The target is the membrane-bound lysozyme inhibitor of C-type lysozyme from Yersinia enterocolitica.

Target sequence: CSLVQPKNETLHYQCGGTKLTVMQDNKQDKVSLVLDGKQLTLPQVRAASGAKYSDNHYTFWSKGNTAFVERDEKVIINDCRLLTTPNDSILQGEDR

Starting minibinder: MSLMAKEVLELAEYGSYFYEKELIRRLRRYARRFKAKGSSLYIRIGKAIEKFIKALKSQDAMAERNAMKELKKLLKQA

A model of the two together, with the target as the first chain:
């Protein structure tokens, strides 16, 4: 698409039995996601490693292909794994 | 909270603009310094720093978060 210039990147995670879609805005250093029926936009904050995005209530923290979500310092979505990985991750789970 | 504990908290929470290798080197030095103090609390802090270093080297966001919470709880007592 000729409009690929937008810096938004959509990331799909599998978090146990739940899927999480995260829209990453690399130009504004923010992520957007829908939780509890609400669209949230979380600005990036510093962390020792990984990419951490937080407001006063929610935190999305990713590192490699893993991520989780907190609300008010309580983990509400855990064990997220990025689904846009090439077939290598699926192949590692099959007949290898 | 002691100056050493505040310095470790800053490194663990924010990374303080160091590359990963330098951050780990500084954290490892603090772990040794805490263990050398010899008390039960300070040995536990040193071990918690080492666990946090292991989490930093991992690709596991939850491991880093959990190690940070444990370390922070102990540092507040120092």

All structures and binding outcomes here are computed predictions, with no measured affinities behind them.

What does p.Glu64Ala + p.Arg65Asn do in the binder's helix 4? It is predicted to diminish binding sharply. Glu64 hydrogen-bonds to target Ser49 and pairs with target Lys63, while Arg65 lies against target Trp61 and Phe68 and pairs with target Glu70. With short, uncharged replacements, no reliable complex emerges, suggesting that at least one original side chain matters greatly.

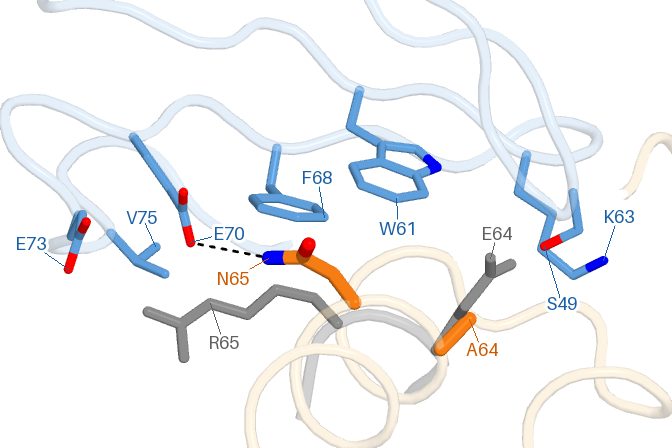
The p.Glu64Ala + p.Arg65Asn sites, with old side chains gray, new ones orange, and target residues including Ser49, Trp61, Lys63 and Glu70 blue. The close-ups each come from a single predicted structure, whose polar contacts are dashed; the description keeps to bonds found in a majority of the models.

How does p.Tyr19Ser + p.Asp60Ser + p.Met62Leu compare with the start? It is a far better predicted binder and becomes the parent sequence. Leu62 covers target Phe68 and Val75 as methionine did, and loop positions 19 and 60 still make little or no contact. Binder Ala61 loses a backbone hydrogen bond to target Thr66 but meets target Trp61, and binder Lys69 bonds to the target's Glu73 backbone. Helix 4 may sit better, though no single substitution can be credited.

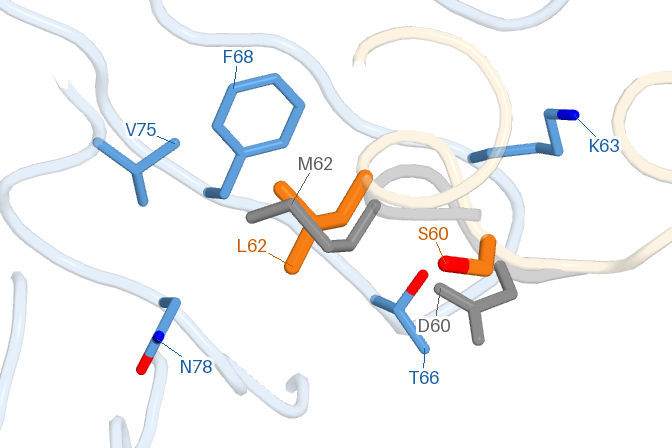
Substitutions p.Asp60Ser + p.Met62Leu, with target Lys63, Thr66, Phe68 and Val75.

What follows from p.Gln59Asn + p.Lys69Arg? Predicted binding is about the same, so the parent sequence stays. Loop residue 59 bonds to target Thr66 through its own backbone, which either amino acid can supply. Arg69 trades the backbone bond to target Glu73 for a salt bridge.

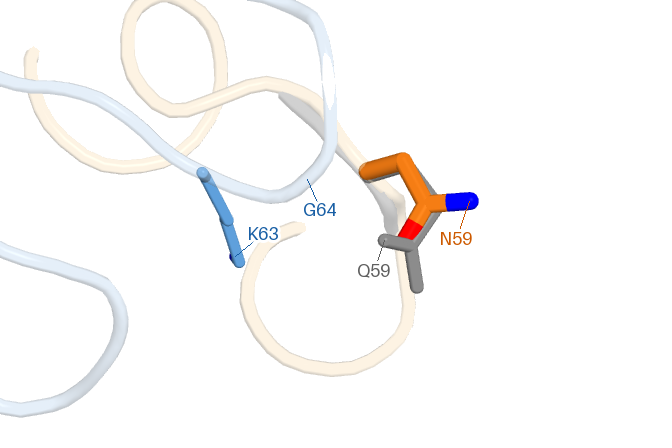
Substitution p.Gln59Asn, with target Lys63 and Gly64.

How does p.Leu23Val + p.Ser58Gln fare? It underperforms in silico and is dropped. In helix 2, the shorter Val23 no longer reaches target Ala48, while loop residue 58 loses its backbone bond to target Lys63. Binder Ala55 and Leu56 also lose contacts with these target residues, which new polar contacts elsewhere apparently cannot offset.

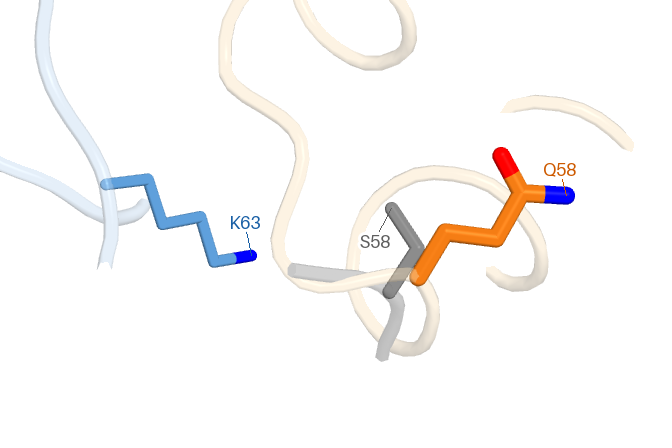
Substitution p.Ser58Gln beside target Lys63.

What is the effect of p.Glu20Met + p.Gln59Asn? The pair is predicted to boost binding slightly and is carried forward. Glu20 in helix 2 has no stable partner, whereas the flexible, uncharged Met20 rests against target Ser49. Asn59 keeps the backbone bond to target Thr66, so methionine seems the likelier contributor, although it is not tested alone.

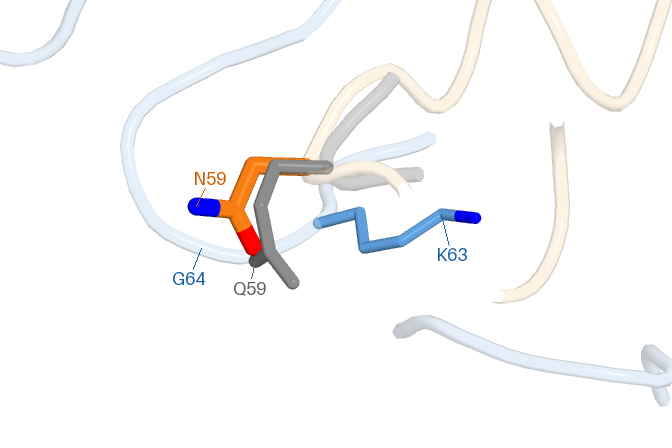
The p.Gln59Asn site, with target Lys63 and Gly64.

Does p.Leu3Phe + p.Lys35Arg + p.Lys69Arg change anything? It roughly matches the parent sequence in silico and is not kept. Positions 3 and 35, in helices 1 and 2, make no lasting target contact. Arg69 retains the backbone bond to target Glu73 and adds a salt bridge, without evident benefit.

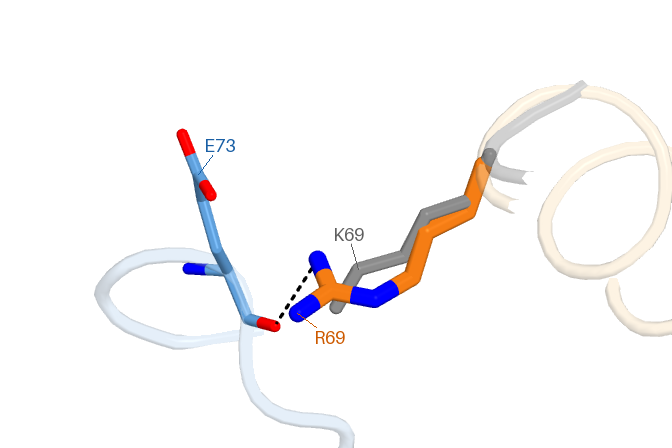
Substitution p.Lys69Arg beside target Glu73.

What happens with p.Glu13Trp + p.Tyr14Leu in helix 1? The variant is a far poorer predicted binder and is discarded. Tyr14 lies against target Arg46 and bonds to it through the backbone, but Leu14 only grazes it. Trp13 makes closer contact with that arginine than glutamate did, yet binder Ala55 and Ser58 lose their bonds to target Lys63. Aromatic rings suit arginine's flat charged group, so the ring's placement may matter.

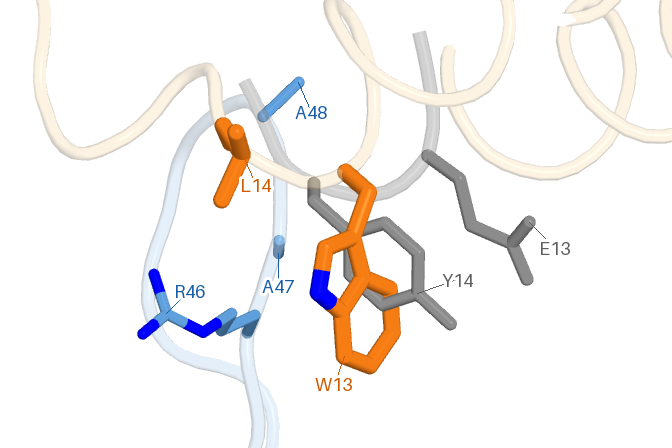
Substitutions p.Glu13Trp + p.Tyr14Leu, with target Arg46, Ala47 and Ala48.

Where does p.Phe18Ser + p.Lys69Arg + p.Glu70Ala leave the design? It is predicted to bind more weakly, and the parent sequence stands. Arg69 swaps the backbone bond to target Glu73 for a salt bridge, and binder positions 18 and 70 have no steady partner before or after. Elsewhere, packing is lost between binder Tyr14 and target Arg46, and between binder Leu62 and target Val75, suggesting an indirect effect.

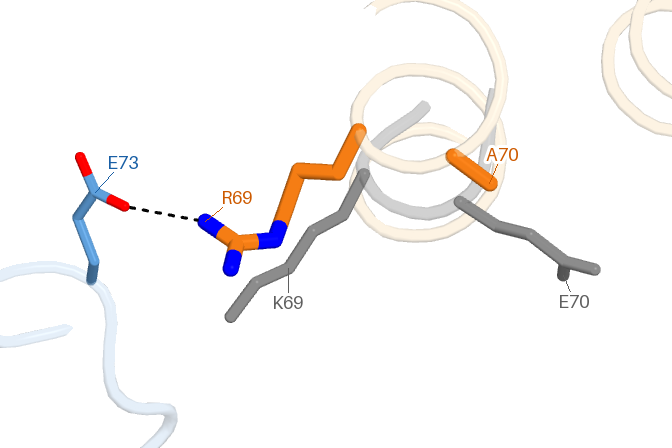
Binder substitutions p.Lys69Arg + p.Glu70Ala, with target Glu73.

What comes of p.Met4Leu + p.Lys35Tyr + p.Leu62Met? This trial yields a poorer predicted binder, which is set aside. Positions 4 and 35 stay off the interface, and Met62 covers target Phe68 and Val75 as leucine does. However, binder Ala61 regains its bond to target Thr66 and binder Lys69 releases target Glu73. This partly reverses the shifts that accompanied leucine's arrival, hinting that the branched side chain seats helix 4 better.

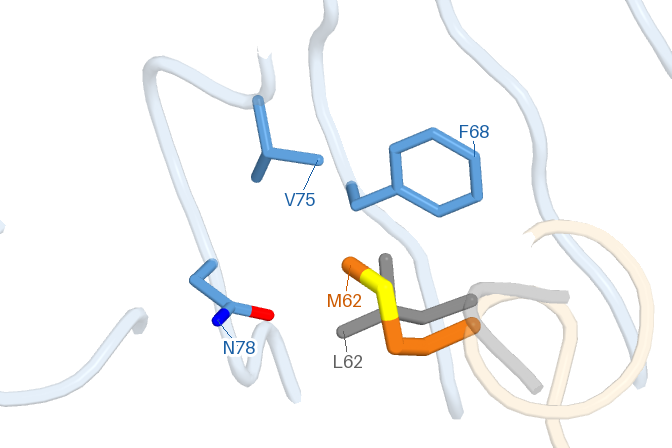
Substitution p.Leu62Met, with target Phe68, Val75 and Asn78.

How does p.Lys21Ser + p.Lys69Arg + p.Glu70Ala + p.Lys76Gln perform? It slightly outperforms the parent sequence in silico and replaces it. Only position 69 engages the target, again exchanging a backbone bond for a salt bridge with Glu73, while binder Leu56 gains a backbone bond to target Lys63. Both changes also appear in the poorer variant containing p.Phe18Ser, so they do not explain the gain by themselves.

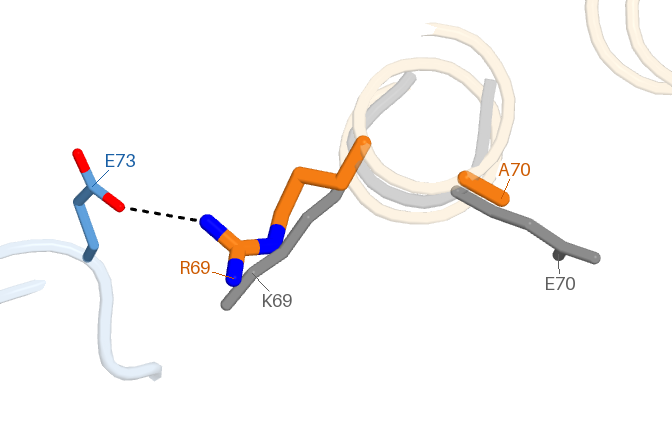
The binder's p.Lys69Arg + p.Glu70Ala sites, with target Glu73.

What about p.Met4Leu + p.Leu9Ala + p.Met68Gln + p.Arg69Lys? Predicted binding hardly moves, and none is adopted. The helix 1 substitutions make no stable target contact, Gln68 newly brushes target Trp61, and Lys69 keeps the salt bridge to target Glu73 while adding a backbone bond. Either positive residue seems acceptable at 69.

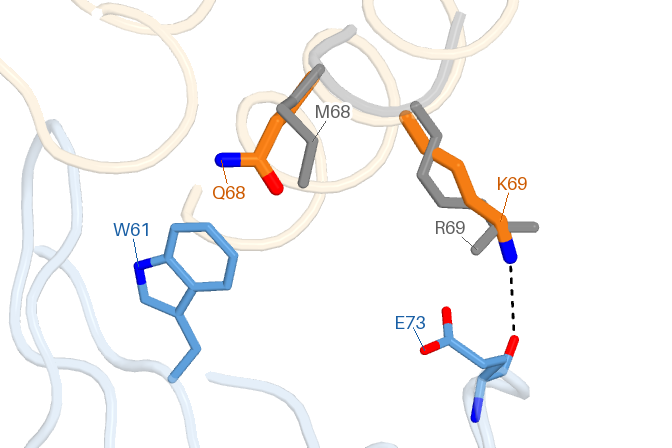
Substitutions p.Met68Gln + p.Arg69Lys, with target Trp61 and Glu73.

How does the binder respond to p.Ala12Val + p.Ser16Tyr + p.Tyr17Gly + p.Ala61Pro? It is predicted to bind more weakly, so the parent sequence remains. Loop residue Tyr17 packs against and hydrogen-bonds to target Arg46, which Gly17 and Tyr16 merely skim. Position 12 remains marginal. Pro61 broadens alanine's contacts to include target Lys63 and Thr66, but this apparently cannot make up for losses at target Arg46 and elsewhere.

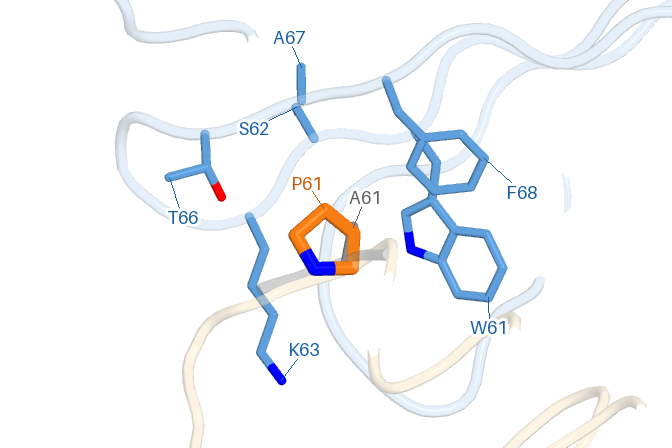
Substitution p.Ala61Pro, with target Trp61, Ser62, Lys63, Thr66 and Phe68.

What results from p.Ala55Tyr + p.Leu56Asp + p.Leu62Phe? The variant underperforms severely in silico and is not retained. In helix 3, Ala55 and Leu56 offer their backbones to target Lys63, and Leu56 touches target Ala48. A charge at this nonpolar contact, or extra bulk at 55 or 62, could spoil the fit, but the variant has no dependable binding arrangement to inspect.

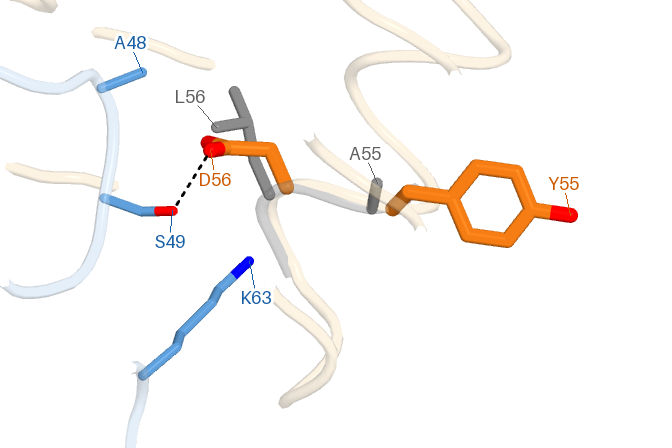
Substitutions p.Ala55Tyr + p.Leu56Asp, with target Ala48, Ser49 and Lys63.

What does p.Leu11Ala + p.Ser58Asp + p.Glu64Trp + p.Arg69His bring? It is predicted to diminish binding greatly and is rejected, with no trustworthy complex modelled. In the parent sequence, Leu11 grazes target Ala48, Ser58 bonds to target Lys63, and Arg69 pairs with target Glu73. Bulky, neutral tryptophan cannot reproduce Glu64's salt bridge to target Lys63, a plausible cause, though the other substitutions may contribute.

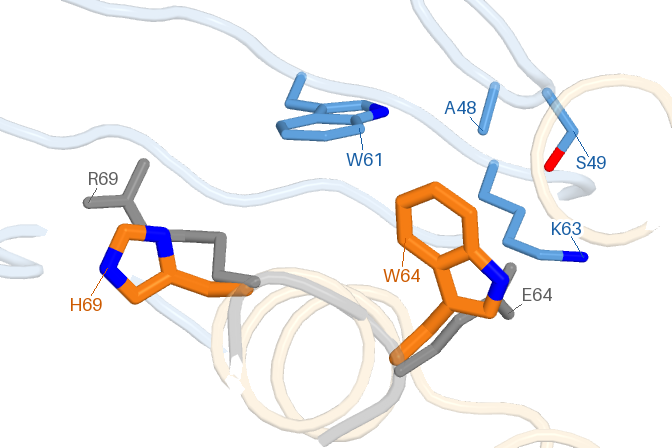
Substitutions p.Glu64Trp + p.Arg69His, with the old binder overlaid on the new pose beside target Ala48, Ser49, Trp61 and Lys63.

The best design overall, a far better predicted binder than the start, carries p.Tyr19Ser + p.Glu20Met + p.Lys21Ser + p.Gln59Asn + p.Asp60Ser + p.Met62Leu + p.Lys69Arg + p.Glu70Ala + p.Lys76Gln.

Final sequence: MSLMAKEVLELAEYGSYFSMSELIRRLRRYARRFKAKGSSLYIRIGKAIEKFIKALKSNSALAERNAMRALKKLLQQA

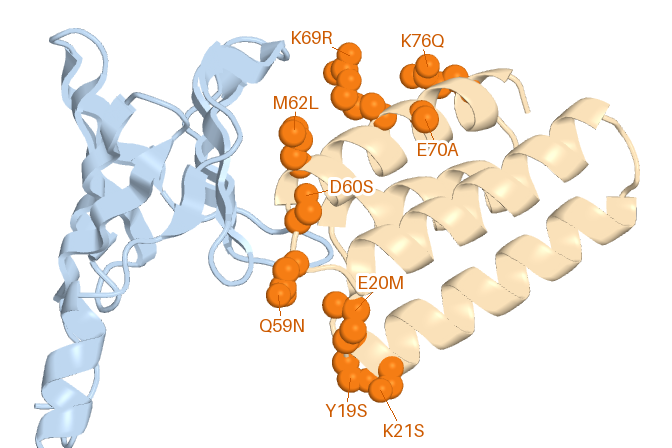
The final complex, with the target pale blue, the binder pale orange and side chains that differ from the start as orange spheres.

Against this target, the predictions favor a binder whose helix 4 combines nonpolar packing with matched charges: small Ala61 against target Trp61 and Phe68, leucine at 62 over target Phe68 and Val75, Glu64 for target Ser49 and Lys63, Arg65 for target Glu70, and lysine or arginine at 69 for target Glu73. They also favor aromatic Tyr14 and Tyr17 around target Arg46, hydrophobic residues at 20, 23, 52 and 56 along target Ala48 and Ser49, and backbone bonds from 55, 56 and 58 to target Lys63. They disfavor combinations that remove Glu64 or either tyrosine, shorten Leu23, or add bulk and charge around binder positions 55 to 58.